# Designing a minibinder against a mercuric resistance regulator

A histidine stands near the start of a helix in the mercuric resistance operon regulatory protein from Actinomycetota, with tyrosine and arginine side chains close by. This patch is the target of an 83-residue helical minibinder. Every structure and outcome described here is a computational prediction, and none comes from an assay.

Target sequence: MLIGELSRKTGVNAHQLRYYEAQGLLEADRSPNGYRDYPENAVLRVRQIRHLLDAGLSSDDIAYLLPCATGEGPDLPGCPELLDAMRSRMDRLNDQLDKLTRSRNALADYIAAAEASGSEEEYPPLHGSDRAPVTA

Starting binder: SMTVYEKMLAGLRQLMAEDMGFSEEDVDEIMAAFKEEIKKYPELQELLELAEAGGENPELVEQAIVGLSFDILMEVVRRFRAR

The predicted pose of the binder on its target:
Amino acid sequence: MLIGELSRKTGVNAHQLRYYEAQGLLEADRSPNGYRDYPENAVLRVRQIRHLLDAGLSSDDIAYLLPCATGEGPDLPGCPELLDAMRSRMDRLNDQLDKLTRSRNALADYIAAAEASGSEEEYPPLHGSDRAPVTA
Amino acid sequence: SMTVYEKMLAGLRQLMAEDMGFSEEDVDEIMAAFKEEIKKYPELQELLELAEAGGENPELVEQAIVGLSFDILMEVVRRFRAR
Repeated sequence: MLIGELSRKTGVNAHQLRYYEAQGLLEADRSPNGYRDYPENAVLRVRQIRHLLDAGLSSDDIAYLLPCATGEGPDLPGCPELLDAMRSRMDRLNDQLDKLTRSRNALADYIAAAEASGSEEEYPPLHGSDRAPVTA
Repeated sequence: SMTVYEKMLAGLRQLMAEDMGFSEEDVDEIMAAFKEEIKKYPELQELLELAEAGGENPELVEQAIVGLSFDILMEVVRRFRAR
């Protein structure tokens, strides 16, 4: 299939598909006329690449681990090394979620305190103030 | 609706941000340099015009645009990284 059809079938834009090819993650045959011709299994391969990139694996990790991938979603892990890489990335994601959750909660508390003060238009100067914000 | 030119630019921005890891500021700078660089490639402009006009073999024209624009972007990125 041509790159346009692969793009439509996968929802991955054609420039990203070219990038995957340049990184060695995706292969295309050359037709006798010199056009790129992707095999039918390229659809599964692109979905596997997309899932692994969305999980935060590097292109180098994906190139190393992709040969042992057996499917997509729950079937993607086909070997212990791929599963271990995914577990390690899961741990890093959980740490990032904890950090983001703390940041969101701190901002929400600050906004709630500001709204509860009844003087949204003006805040005391931060310098020289020893008073704590009014708690909700 | 977006023009073929606008779709090309949006695709390149998405590539840089999502797959190449450039910051939004760096993407803006690289895209500005890309827009200047494509002025040296009248064949890209001809392909964009052909795609907008809706001629024969639209998928082959799209593939040519994607290939040429990617090659030009990689040259611009190479120069950006060498600074």

The binder meets the target with helices 1 and 4, and its L12, L15, V66 and S69 gather around that histidine, the target's H15. Swaps are always in the binder, and each variant is compared with the parent sequence, meaning the best design up to that point.

## The contact faces of helices 1 and 4

The first variant combines L60->W and G67->Y in helix 4, where L60 rests on the target's Y35 and G67 only grazes its R18. The pair is predicted to be severely damaging, and no reliable complex emerges. The added rings may crowd the interface, though neither can be blamed alone.

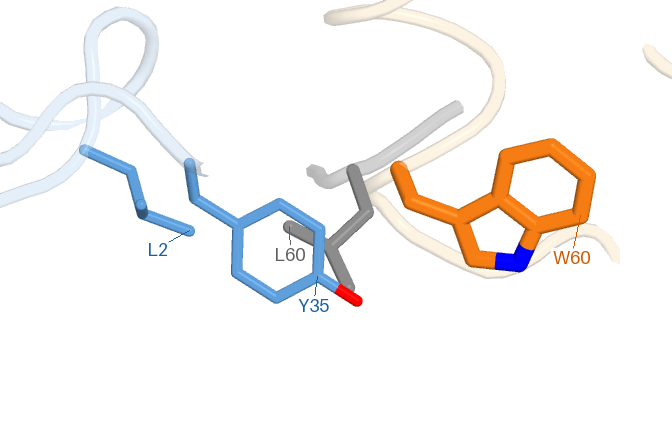
L60->W overlaid on the parent's pose beside the target's L2 and Y35, with the old side chain gray, the new one orange and target residues blue. Here and below, any dashes link polar atoms that lie close in one sampled model; only those that persist from model to model count as bonds in the text.

In helix 1, M8->Q accompanies L15->Y. M8 brushes the target's H15, while L15 lies against its H15, Q16 and Y19. This variant is computed to be highly unfavorable, with no dependable pose. Tyrosine may be too large for the leucine's place, or the loss of the nonpolar methionine may be responsible.

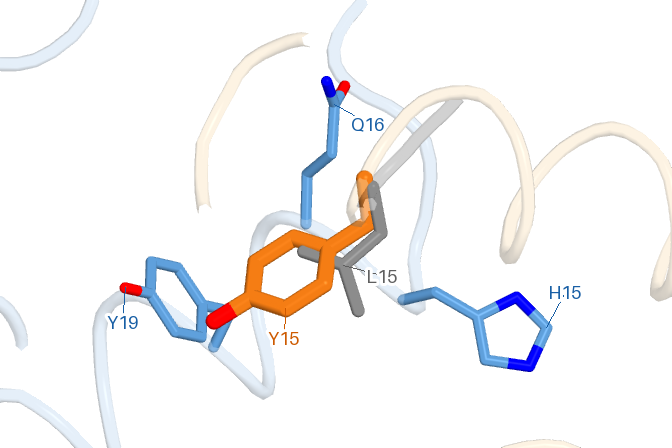
L15->Y overlaid on the parent's pose, with the target's H15, Q16 and Y19.

G67->D puts a carboxylate where the glycine just reaches the target's R18. In this parent it is predicted to be very damaging. The binder finds no convincing placement, so there are no contacts to explain why an acid fares badly beside an arginine.

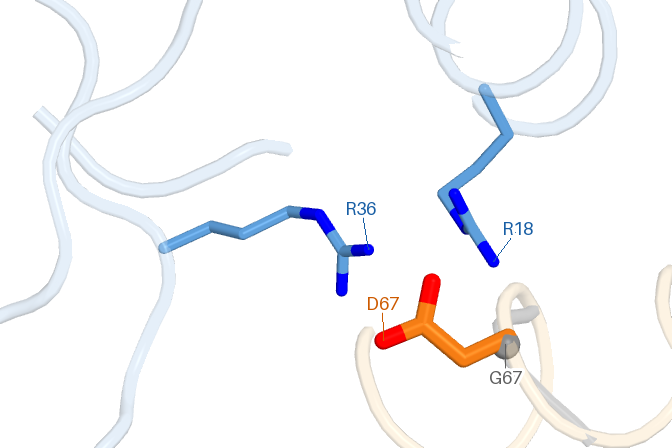
G67->D overlaid on the parent's pose near the target's R18 and R36.

Q63->M replaces a glutamine that packs against the target's I3. The swap is computed to be strongly unfavorable and leaves the docking uncertain. Methionine has similar reach but no amide, which suggests that this position needs polar groups as well as packing.

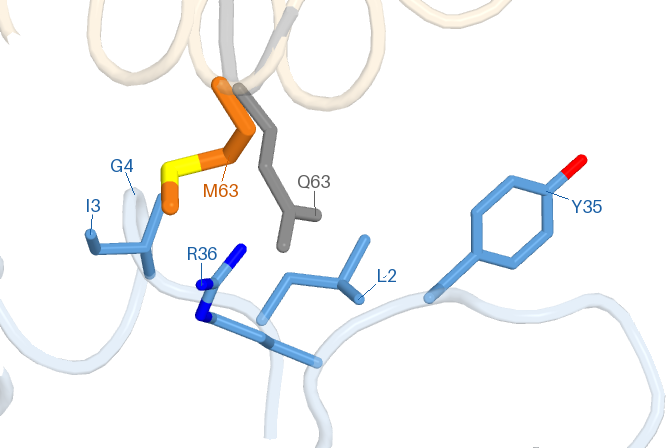
Q63->M overlaid on the parent's pose, with the target's L2, I3, Y35 and R36.

## Around the target's N13, H15 and Q16

Q14->F and L60->M come together, changing a hydrogen-bond partner of the target's N13 and the leucine on its Y35. The combination is predicted to be badly damaging, with no trustworthy complex. Phenylalanine cannot keep the hydrogen bond, a plausible cause that cannot be separated from the change at position 60.

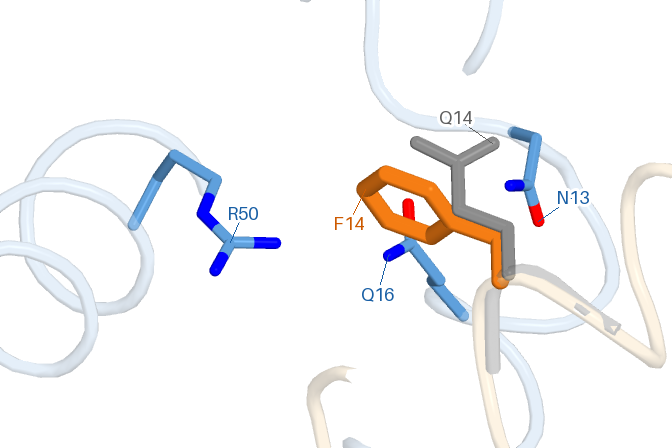
Q14->F overlaid on the parent's pose, with the target's N13, Q16 and R50.

M8->S shortens the methionine that lightly touches the target's H15. It is computed to be very unfavorable, and the pose becomes unreliable. So faint a contact hardly explains the result; M8 may instead support the binder's own fold.

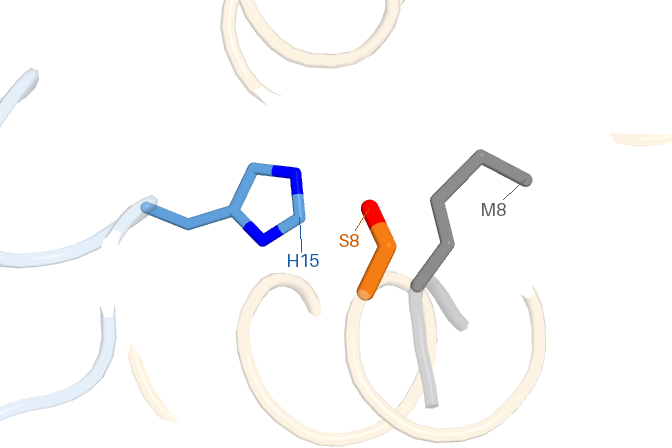
M8->S overlaid on the parent's pose beside the target's H15.

The next variant joins D19->Q with L60->F. The binder's D19 hydrogen-bonds to the target's Q16, packs against Q16 and Y19, and forms a salt bridge with R50, while L60 contacts the target's Y35. Together the swaps are predicted to be heavily damaging, and no clear binding mode remains. Both enlarge a side chain, so either could disturb the fit.

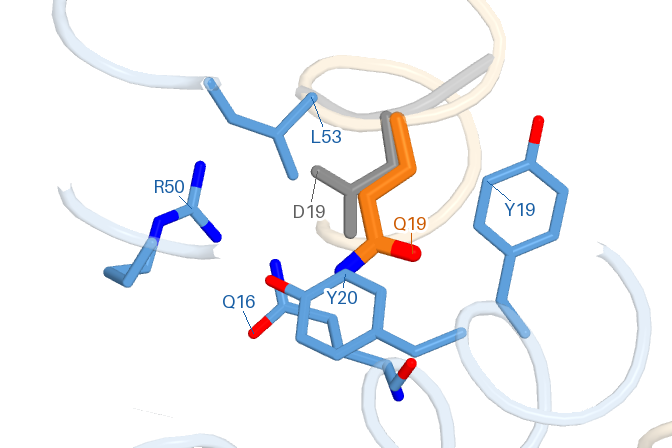
D19->Q overlaid on the parent's pose, with the target's Q16, Y19 and R50.

S69->F exchanges a hydroxyl that hydrogen-bonds to the target's H15 for an aromatic ring. The result is computed to be sharply unfavorable, without a credible pose. The histidine probably needs a small polar neighbor on this side.

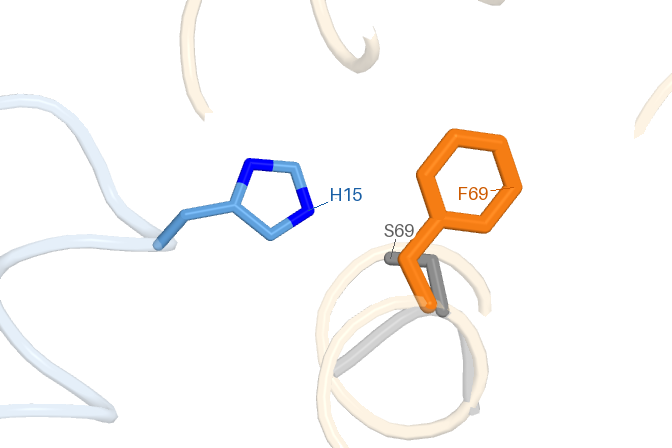
S69->F overlaid on the parent's pose next to the target's H15.

G11->Q and M16->L both fall in helix 1. G11 skims the target's N13 and H15, and M16 has no consistent contact with the target. The pair is predicted to be advantageous and enters the parent sequence. Q11 packs against N13 and H15 and hydrogen-bonds to the histidine, while L16 stays out of contact. The binder's Q63 gains packing on the target's R36, although the E18 hydrogen bond to the target's Q16 and the D19 salt bridge to its R50 disappear. Q11 seems to fill a gap, but better helix stability or internal packing from either swap could also contribute.

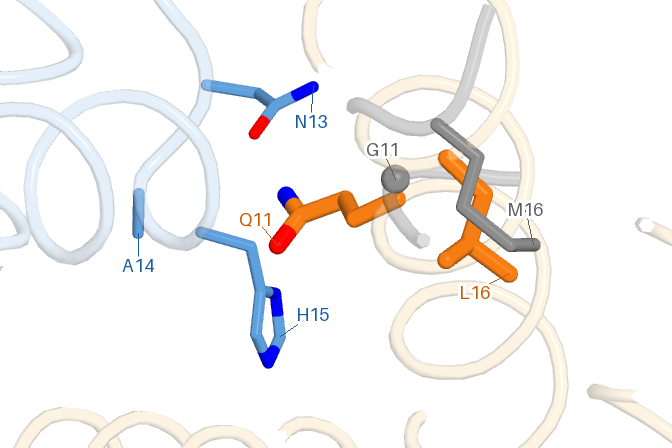
G11->Q and M16->L, with the target's N13, A14 and H15.

## From the target's R18 and Y19 across to N13

G67->D is tried on the updated parent, whose glycine still only grazes the target's R18. It is computed to be strongly unfavorable here too, with no well-defined complex and no contacts to supply a reason.

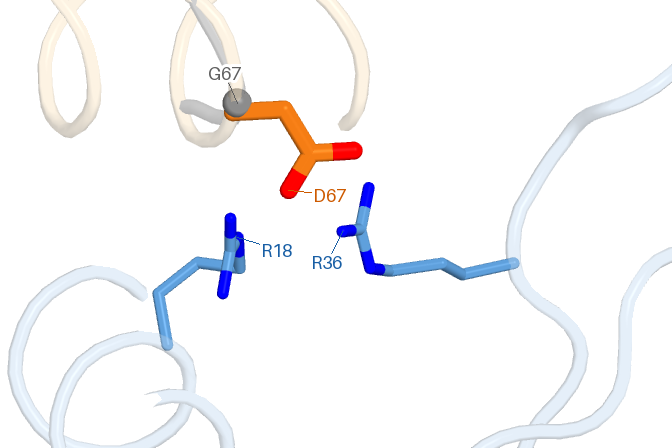
G67->D overlaid on the updated parent's pose, with the target's R18 and R36.

Q14->E is paired with D19->V. Q14 hydrogen-bonds to the target's N13, and D19 bonds to its Q16 while packing against Q16 and Y19. This variant is predicted to be severely damaging and cannot be placed with confidence. Glutamate loses the amide's hydrogen-bond donor and valine has no polar group, so either contact may have failed.

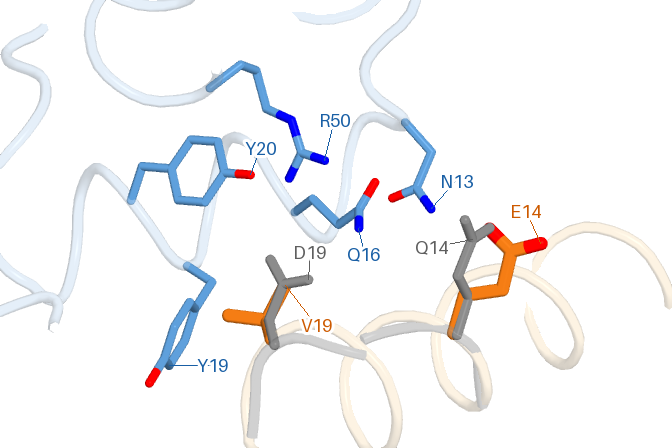
Q14->E and D19->V overlaid on the parent's pose, with the target's N13, Q16 and Y19.

F70->W enlarges the ring that lies against the target's R18, Y19 and A22. The swap is computed to be highly unfavorable, leaving no reliable pose. The surface likely fits a phenyl ring too closely to accept an indole.

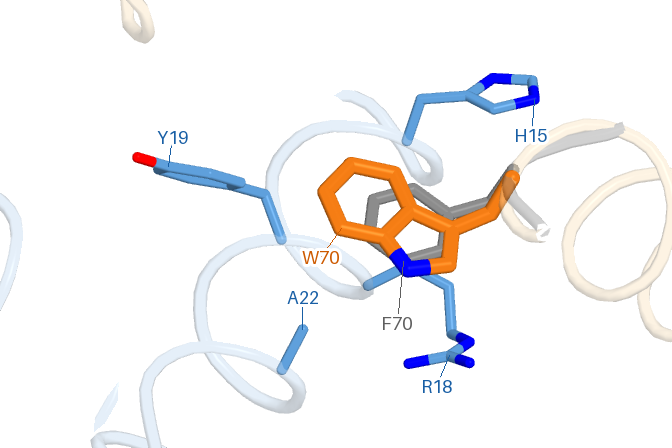
F70->W overlaid on the parent's pose, with the target's H15, R18, Y19 and A22.

M8->F arrives with Q11->N. M8 barely reaches the target's H15, whereas Q11 packs against N13 and H15 and hydrogen-bonds to the latter. The pair is predicted to be very damaging. The binder shifts, and F8 now packs on the histidine while N11 touches only N13. Asparagine may be too short to reach H15, or the new ring may push the helix out of position.

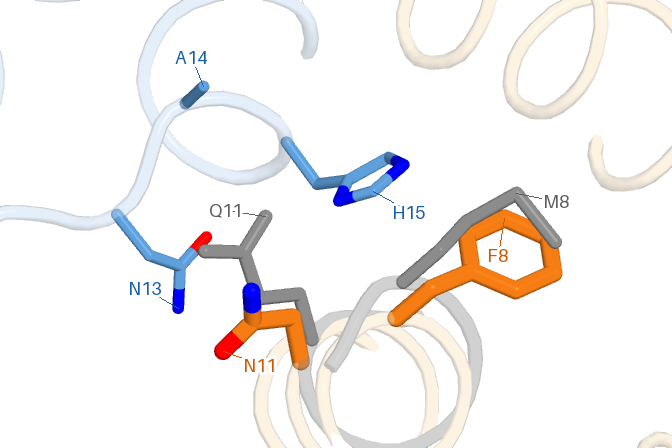
M8->F and Q11->N, with the target's N13, A14 and H15.

## The polar edge of helix 1

D19->Y replaces the aspartate that bonds to the target's Q16 and packs against its Q16 and Y19. It is computed to be deeply unfavorable, and no convincing complex forms. A long aromatic side chain probably cannot reproduce that close polar contact.

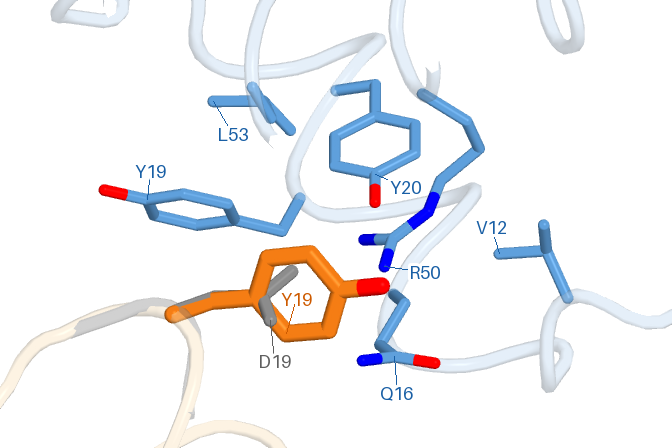
D19->Y overlaid on the parent's pose, with the target's Q16, Y19, Y20 and R50.

Q14->A removes the amide that bonds to the target's N13, a change predicted to be greatly damaging. The alanine only brushes N13 and Q16. The binder's E18 regains its hydrogen bond to the target's Q16, but Q63 loses its packing on the target's R36 and a bond to that residue's backbone. Q14 may therefore help seat the whole binder.

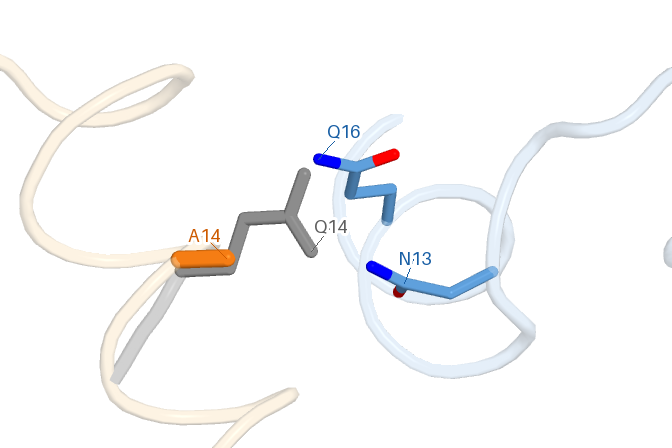
Q14->A beside the target's N13 and Q16.

Q14->E, now alone, turns the same partner of the target's N13 into an acid of nearly identical shape. This is computed to be strongly unfavorable, with an uncertain pose, suggesting that the neutral amide matters as well as the length. Since this swap suffices for a large loss, the earlier pairing says little about valine at position 19.

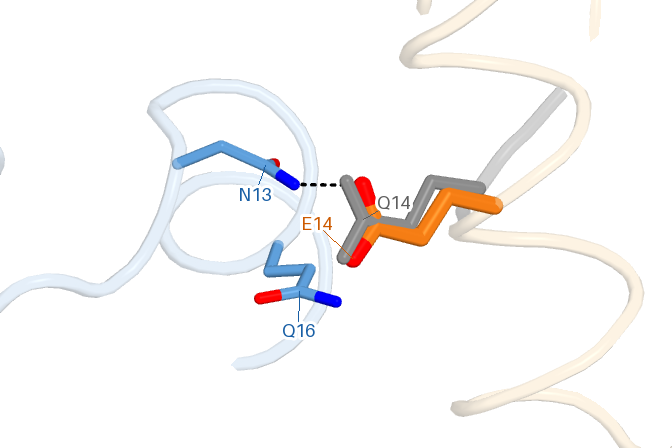
Q14->E with the target's N13 and Q16.

D19->N neutralizes the aspartate that contacts the target's Q16 and Y19. The swap is predicted to be advantageous and is carried forward. N19 keeps the hydrogen bond to Q16 and the packing on Y19, and the binder's V66 gains contact with the target's I3. With the salt bridge to the target's R50 already absent from the parent, an amide may provide the same bond without the cost of partly burying a charge.

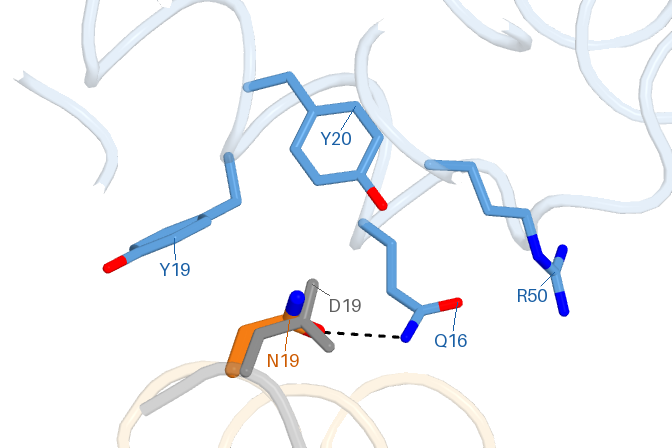
D19->N with the target's Q16, Y19, Y20 and R50.

## Helix 4 and the target's arginines

G67->D is applied to the parent containing N19, in which the glycine makes no steady contact with the target. This time it is computed to be favorable, and it joins the parent sequence. D67 forms salt bridges with the target's R18 and R36. In helix 1, the Q11 backbone gains a hydrogen bond to the target's N13, and L15 and N19 gain packing on its Q16.

An acid suits these arginines, but that does not explain the earlier losses with the same swap. Only D19->N separates this variant from the previous attempt, so the benefit appears to depend on that change, perhaps through a better-seated pose or a lower overall negative charge.

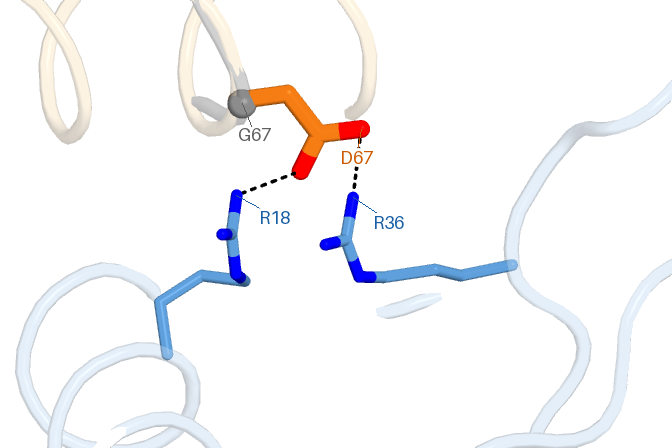
G67->D with the target's R18 and R36.

Q63->F is combined with D71->R. In this parent, Q63 packs against the target's L2, I3 and R36 and hydrogen-bonds to the backbone of I3 and R36, while D71 forms a salt bridge with the target's R18. The variant is predicted to be severely damaging, with no dependable complex. Phenylalanine cannot make those backbone bonds, and arginine would face a like charge, so either swap could account for the loss.

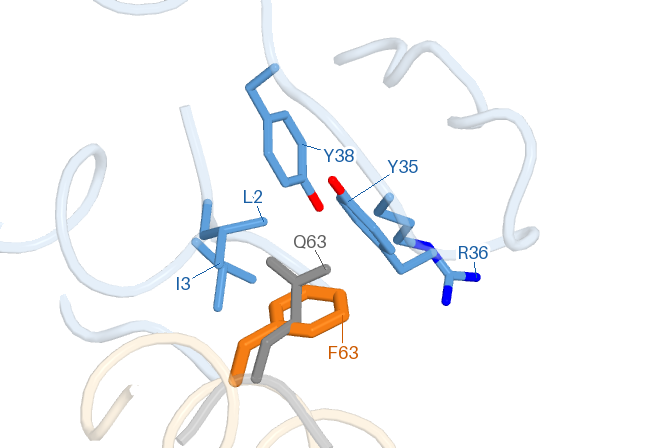
Q63->F overlaid on the parent's pose, with the target's L2, I3, Y35, R36 and Y38.

## What the target asks of a binder

The best design carries G11->Q, M16->L, D19->N and G67->D. It is predicted to be far better than the start, and its interface is modelled with confidence.

Final binder: SMTVYEKMLAQLRQLLAENMGFSEEDVDEIMAAFKEEIKKYPELQELLELAEAGGENPELVEQAIVDLSFDILMEVVRRFRAR

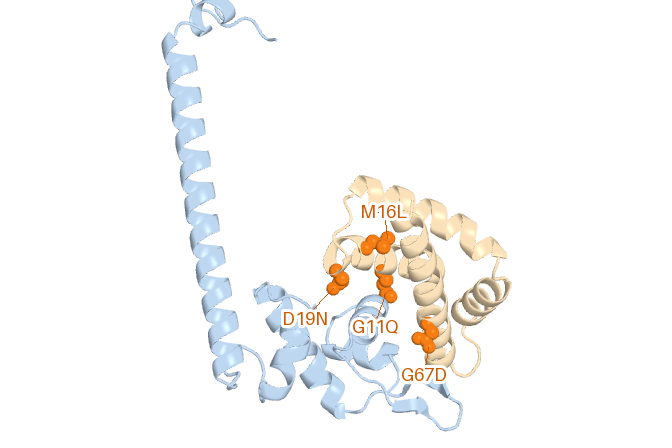
The final complex, with the target pale blue, the binder pale orange and side chains that differ from the start shown as orange spheres.

The predictions favor neutral amides along helix 1: Q11 reaching the target's N13 and H15, Q14 bonding to its N13, and the shorter N19 bonding to its Q16. The binder's L12, L15 and V66 give the target's H15 nonpolar packing, and S69 offers it a small hydroxyl. The binder's M20 and F70 cover the target's Y19, and L60 rests on its L2 and Y35.

Along helix 4, the models favor glutamine at position 63 to bond with the target's backbone, and acids opposite its arginines. The binder's E59 and E62 meet the target's R8, though E59 also lies near the like-charged E5. D71 pairs with the target's R18, and D67 with R18 and R36, the latter acid helping only once N19 is present.

The predictions argue against aromatic rings at binder positions 19 and 69, a larger ring at 70, and losing the amide at 14 or 63. M8 is best left in place despite its slight contact. Every variant that introduces an aromatic side chain fares far worse, although many carry a second swap, so the safer choice on this surface is a modest side chain matched to a specific polar partner.